# Mutations in a minibinder against a DUF2849 domain-containing protein

The starting design is a 63-residue helical minibinder that sits against a helix and neighbouring loops of its target, a DUF2849 domain-containing protein from Hyphomicrobiales.

Target sequence: MVVKVLTANRLIDGQAVWLGADGSWQETIDGALVARHVEAVEALEDAGKVAAKANLVVDVNVIDVEEREEGLYPIRLRERIRLSGPTIVTFGDLPLEKPELKRAS

Starting binder sequence: MLLRIKKIYLKNKREIDKYFRDKKVSDIARRVLLYNILGDAGVSRKESHSYVMAFYRYVKSLQ

Binder loop residue S26 hydrogen-bonds to the backbone of target A21. Along binder helix 2, I28, A29, V32 and Y35 cover a largely nonpolar patch formed by target A21, L33, E39, A40, A43, L44 and A47, while binder N36 and D40 make polar contacts with the target loop from V34 to H37. From binder helix 3, R45 and S48 reach the acidic surface around target E39 and E42.

Every structure and effect described here is predicted by computation, and none comes from a binding measurement. Each mutant is compared with the parent sequence, the best design up to that point.

## D40E

The D40E mutant ranks far worse than the starting design. Binder D40 forms a salt bridge with target R36 and hydrogen-bonds to target H37 through side chain and backbone. Glutamate keeps only the backbone bond. Because the charge is unchanged, the likely problem is that the extra methylene carries the carboxylate past its partners.

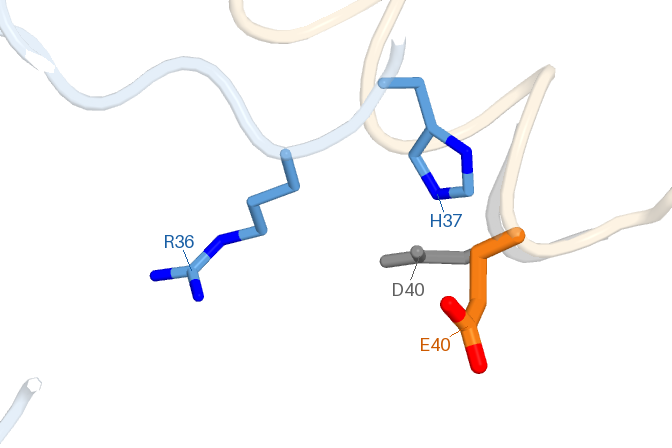
D40E beside target R36 and H37, with the old side chain in gray, the new one in orange and target residues in blue. In every panel, a dashed line is a polar contact in that particular model; the text counts only contacts that most of the models share.

## N36Q/G39W

Combining N36Q with G39W in helix 2 makes the ranking much worse. Binder N36 hydrogen-bonds to the backbone of target V34 and R36, while binder G39 only grazes target H37. The mutant cannot be placed reliably on the target. A longer amide may miss the backbone, or tryptophan may crowd the loop, but these effects are not separated.

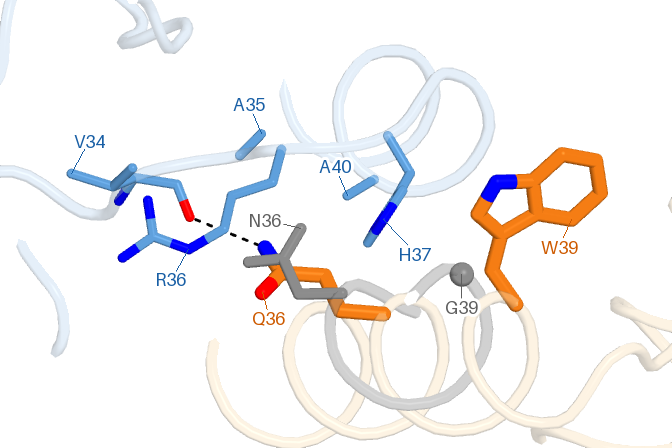
N36Q/G39W with target V34, A35, R36, H37 and A40.

## Y56W

Y56W ranks better and enters the parent sequence. Neither tyrosine nor tryptophan at this helix 3 position keeps a consistent contact with the target, so the interface does not explain the gain. The larger ring may affect the binder's own packing.

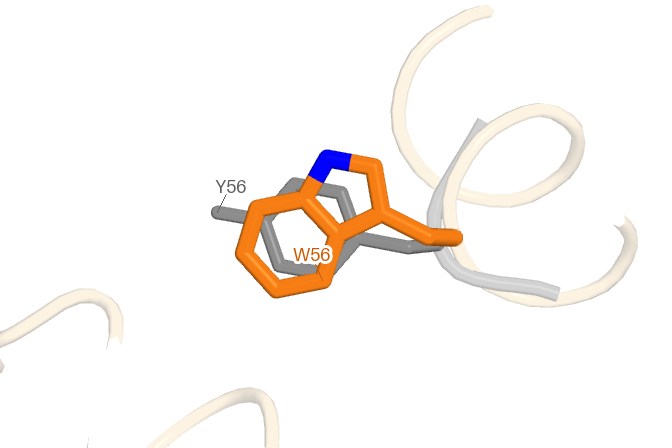
Y56W, with no target residue near enough to be drawn.

## K24A/Y35N

K24A/Y35N leaves the ranking essentially unchanged and is not kept. Binder loop position 24 skims target A21 and D22 as either lysine or alanine. At binder position 35, asparagine lies against target E39 and A40 as tyrosine does in this parent, which suggests that a smaller neutral side chain can serve there.

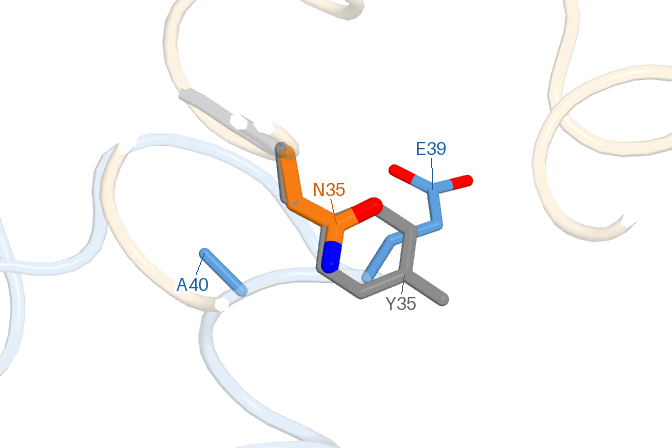
Y35N against target E39 and A40.

## V25I/F55M

With V25I/F55M the design ranks better, and both mutations are carried forward. In the binder loop, valine hardly reaches target A21, whereas isoleucine, one carbon larger, rests against it. Binder Y35 also regains contact with target A43. Position 55 in helix 3 has no lasting target contact as either residue. Better nonpolar packing at the loop is a plausible cause, although F55M may contribute.

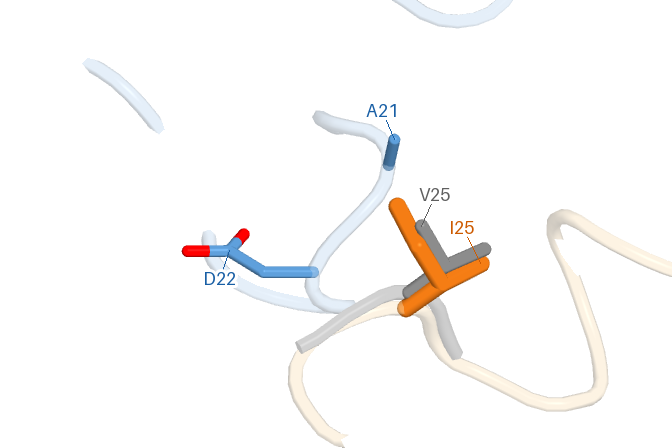
V25I next to target A21 and D22.

## R45K/M55F

The R45K/M55F mutant ranks worse than its parent. Binder R45 lies along target V38 and E39 and forms salt bridges with target E39 and E42. Lysine retains the packing without the bridges, and binder Y35 loses target A43. M55F restores the original phenylalanine, which still has no regular target partner. This pair alone cannot show which mutation is responsible.

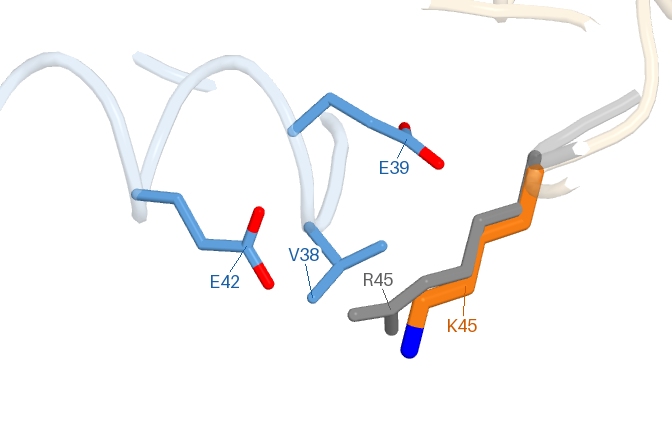
R45K with target V38, E39 and E42.

## Y35K/N36E

Y35K/N36E ranks far worse. Binder K35 still covers target E39, A40 and A43. Binder E36 gives up the hydrogen bond to the target V34 backbone, bonds to the backbone of target R36 and H37, and adds a salt bridge with R36. Elsewhere, binder V32 exchanges target L44 for L33, and binder R45 loses its bridge to target E39. The new polar contacts may come at the price of a less favorable seating of the helix.

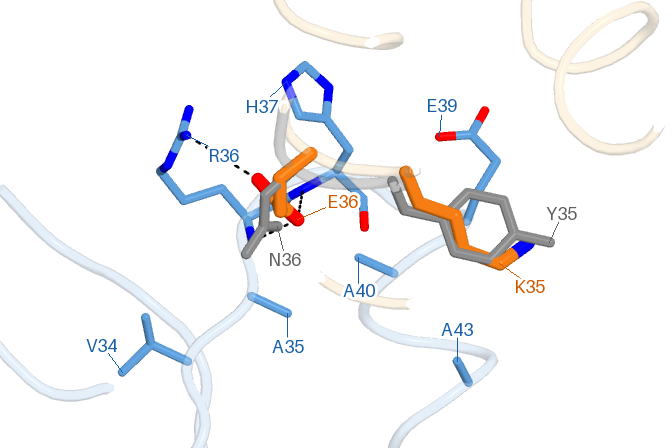
Y35K/N36E with the target loop from V34 to H37 and target E39, A40 and A43.

## N36A

On its own, N36A drops the design far below the parent sequence. Alanine lacks the amide that bonds to the backbone of target V34 and R36, and it offers less surface to target A35. The prediction no longer settles on a dependable arrangement of the complex, suggesting that this asparagine anchors helix 2 to the target loop.

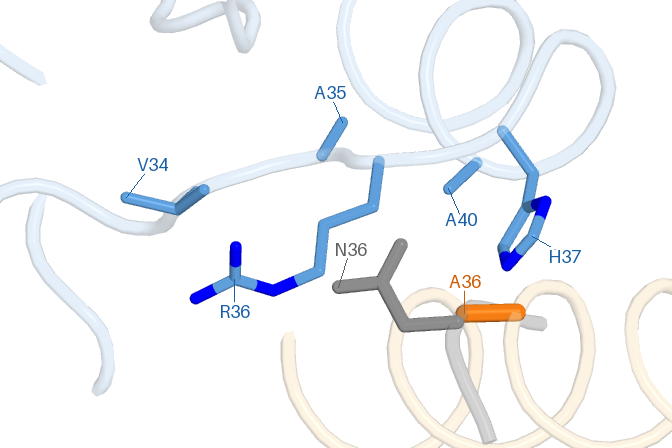
N36A beside target V34, A35, R36, H37 and A40.

## I28T/V52N

The I28T/V52N mutant ranks better and becomes the parent sequence. Binder I28 rests on target A47, while the smaller, more polar threonine only brushes target L33, A43 and A47. Nearby, binder V32 gains contact with target L33. Position 52 in helix 3 has no persistent target contact before or after. Less bulk at position 28 might let helix 2 settle more comfortably, but the gain cannot be assigned to either mutation.

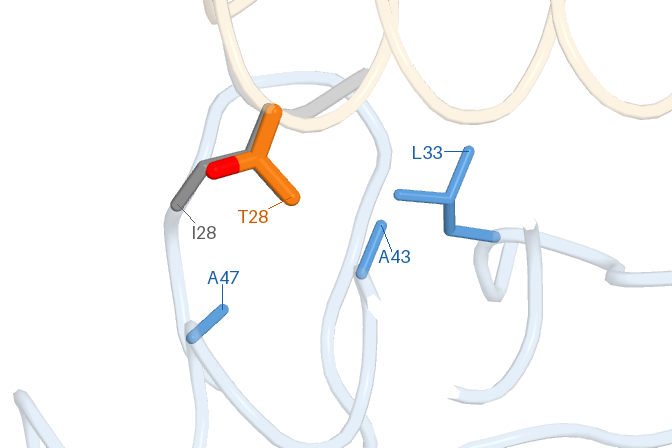
I28T near target L33, A43 and A47.

## R45N/S48W

Introducing R45N/S48W gives a far worse ranking. The short, neutral asparagine loses arginine's salt bridges to target E39 and E42 and its packing against target V38, leaving only a glancing contact with E39. Binder W48 meets target E39 as serine does, and binder T28 picks up target A47. Lost reach and charge at position 45, added bulk at 48, or both could account for the fall.

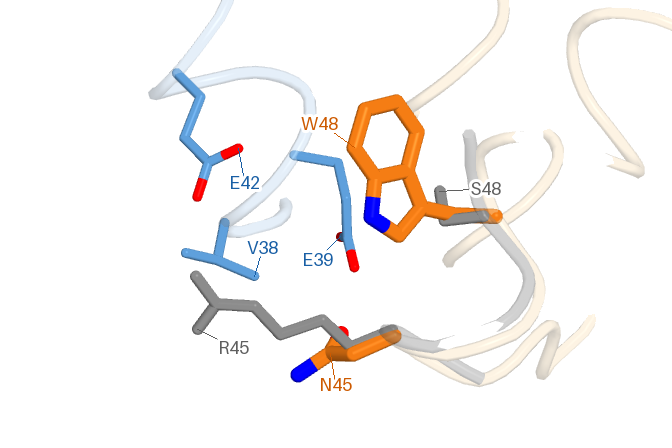
R45N/S48W facing target V38, E39 and E42.

## S48I/V59I

S48I/V59I ranks worse than the parent sequence. Binder I48 keeps serine's contact with target E39, but binder R45 stops packing against that glutamate, perhaps because the branched side chain gets in its way. Binder T28 gains target A47. Position 59, farther along helix 3, makes no stable target contact, though an indirect effect remains possible.

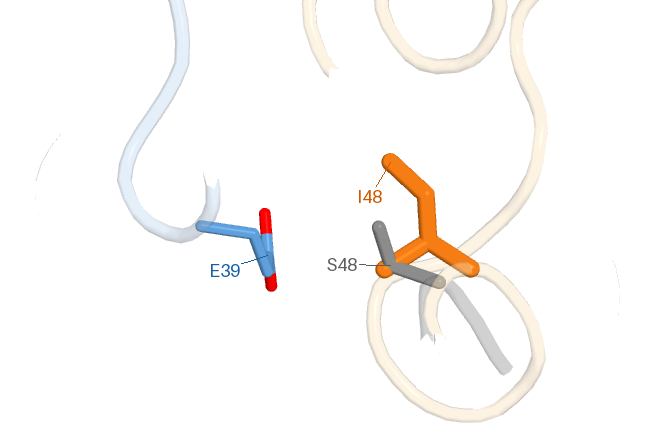
S48I against target E39.

## Y35K/N36I

The Y35K/N36I pair ranks much worse. In the parent, binder Y35 covers target E39, A40 and A43 while binder N36 holds the adjacent target loop; the mutant has no trustworthy placement. Isoleucine cannot form side-chain hydrogen bonds, so the result fits the one for N36A, although the lysine may add to it.

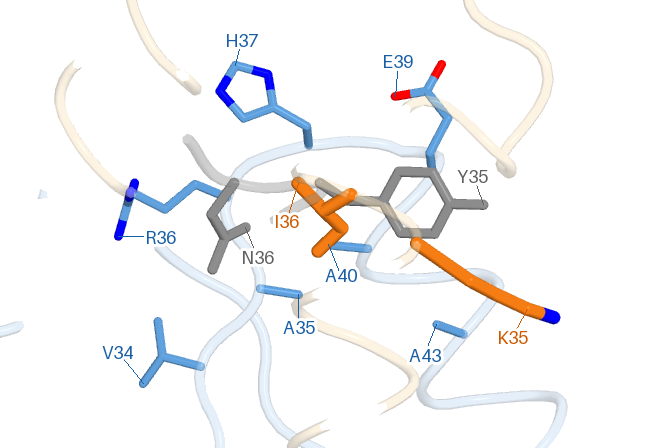
Y35K/N36I laid onto the parent's pose, with target V34 to H37, E39, A40 and A43.

## S26T

S26T ranks far worse. Threonine preserves the backbone-to-backbone hydrogen bond with target A21 but loses serine's side-chain bond to that residue and its contact with target D22. Other contacts shift too: binder T28 gains target A47, and binder R31 reaches target A43 and D46, while binder Y35, R45 and S48 lose target A43, V38 and E39, respectively. The added methyl appears to disturb the hydroxyl's position and, with it, how the binder sits.

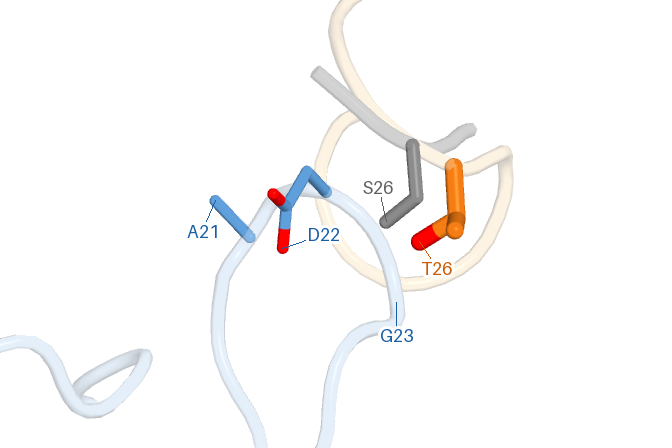
S26T with target A21, D22 and G23.

## V32F/R45V

Together, V32F and R45V rank far below the parent sequence. Binder V32 normally fits among target L33, A35 and L44, and binder R45 pairs with target E39 and E42. No reliable complex emerges for the mutant. Phenylalanine may be too large for the nonpolar site, and valine has neither the length nor the charge to engage the glutamates, so either could be at fault.

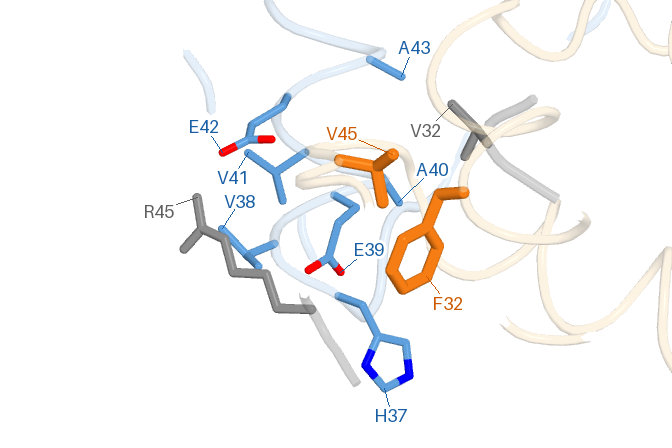
V32F/R45V laid onto the parent's pose, with target H37 through A43.

## S26V/V32I

The S26V/V32I mutant ranks worse. Binder V26 keeps the main-chain bond to target A21 and lies against target D22 and G23, but has no hydroxyl for the side-chain bond. Binder I32 retains target L33 and L44 while trading A35 for A43. The missing bond to A21 is shared with S26T and is a reasonable suspect, though V32I is not tested separately.

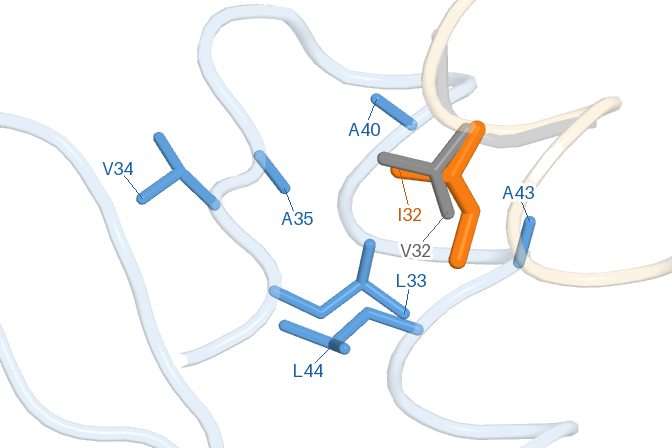
V32I among target L33, V34, A35, A40, A43 and L44.

## Y35R/D40N

With Y35R/D40N, the ranking is far worse. Binder R35 maintains contact with target E39, A40 and A43 and adds a hydrogen bond to the E39 backbone. Binder N40 preserves the hydrogen bonding to target H37 but, being neutral, loses the salt bridge to target R36. D40E loses the same bridge, which points to its importance without excluding a cost from Y35R.

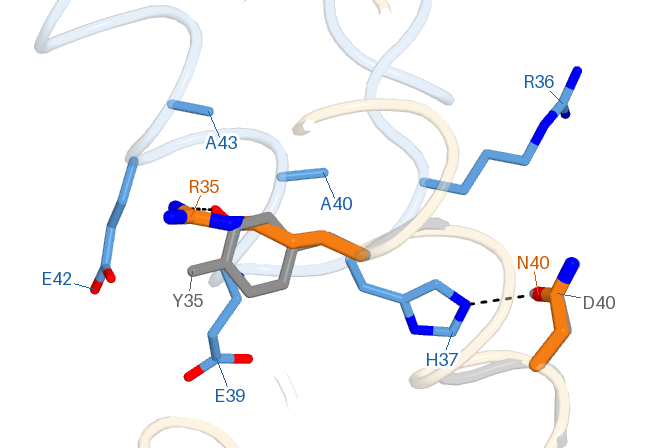
Y35R/D40N with target R36, H37, E39, A40, E42 and A43.

## V32I/D40E

V32I/D40E ranks much worse than its parent. The mutations enlarge both the valine that sits among target L33, A35 and L44 and the aspartate that engages target R36 and H37. The binder's position becomes too uncertain to assign new contacts. D40E alone is very damaging in the starting design and probably explains much of this result.

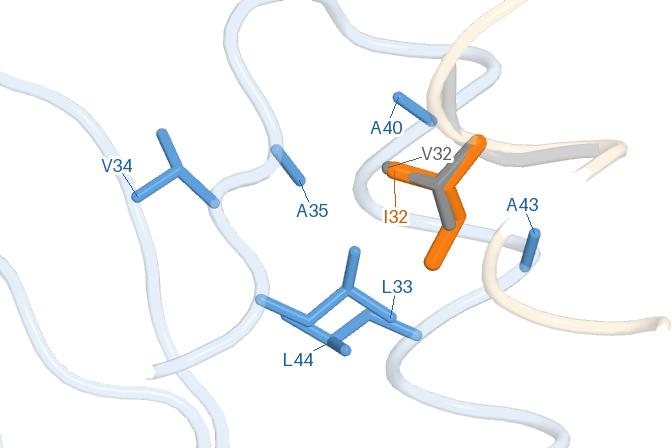
V32I beside target L33, V34, A35, A40, A43 and L44.

## R45K

R45K by itself ranks about level with the parent sequence, which is retained. Lysine keeps the packing against target V38 and E39 but lacks the salt bridges to E39 and E42, and binder S26 loses contact with target D22. Those bridges therefore seem dispensable when a long, positive side chain remains. This also suggests that M55F drives the decline of R45K/M55F, although the parents differ.

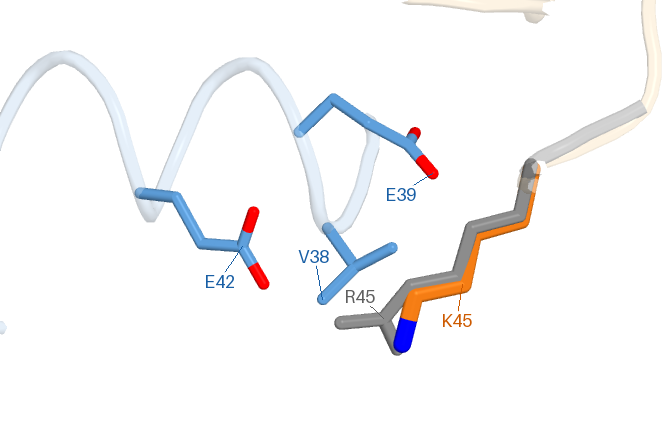
R45K alongside target V38, E39 and E42.

## L10E/R45K

L10E/R45K makes no appreciable difference to the ranking and is not adopted. Binder position 10, in helix 1, has no sustained target contact as leucine or glutamate. Binder K45 again lies along target V38 and E39 without salt bridges, consistent with the single mutant.

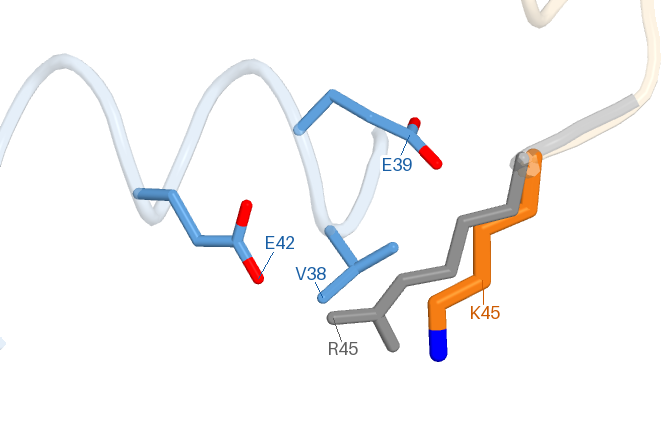
R45K in the L10E/R45K mutant, with target V38, E39 and E42.

## V25I/I28T/V52N/F55M/Y56W

The best design carries Y56W, V25I/F55M and I28T/V52N. It ranks far better than the starting design, and its interface is predicted with confidence.

Final binder sequence: MLLRIKKIYLKNKREIDKYFRDKKISDTARRVLLYNILGDAGVSRKESHSYNMAMWRYVKSLQ

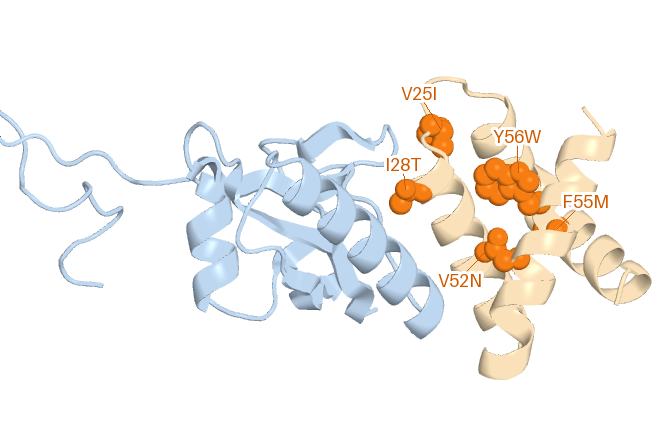
The final complex, with the target in pale blue, the binder in pale orange and side chains that differ from the start as orange spheres.

## What this target wants from a binder

The predictions favor short polar side chains closely matched to the target's loops: binder S26 for the backbone of target A21, binder N36 for the backbone of target V34 and R36, and binder D40 for target R36 and H37. Every mutant that alters one of these ranks worse, even with changes as conservative as S26T or D40E.

Around these anchors, the predictions favor modest nonpolar residues, with binder I25 and A29 on target A21 and binder V32 among target L33, A35 and L44. Binder Y35 covers target E39, A40 and A43, though asparagine is tolerated there alongside K24A. The surface around target V38, E39 and E42 suits a long, positive residue at binder position 45, either arginine or lysine, with a small serine at 48. Binder T28, N52, M55 and W56 belong to the favored sequence despite little or no direct contact, so positions outside the interface also deserve attention.

The changes to avoid are chiefly those that lengthen, branch or remove the polar anchors. Larger residues at binder positions 32, 39 and 48, positive ones at 35 and short neutral ones at 45 also accompany worse predictions, although that evidence comes only from paired mutations.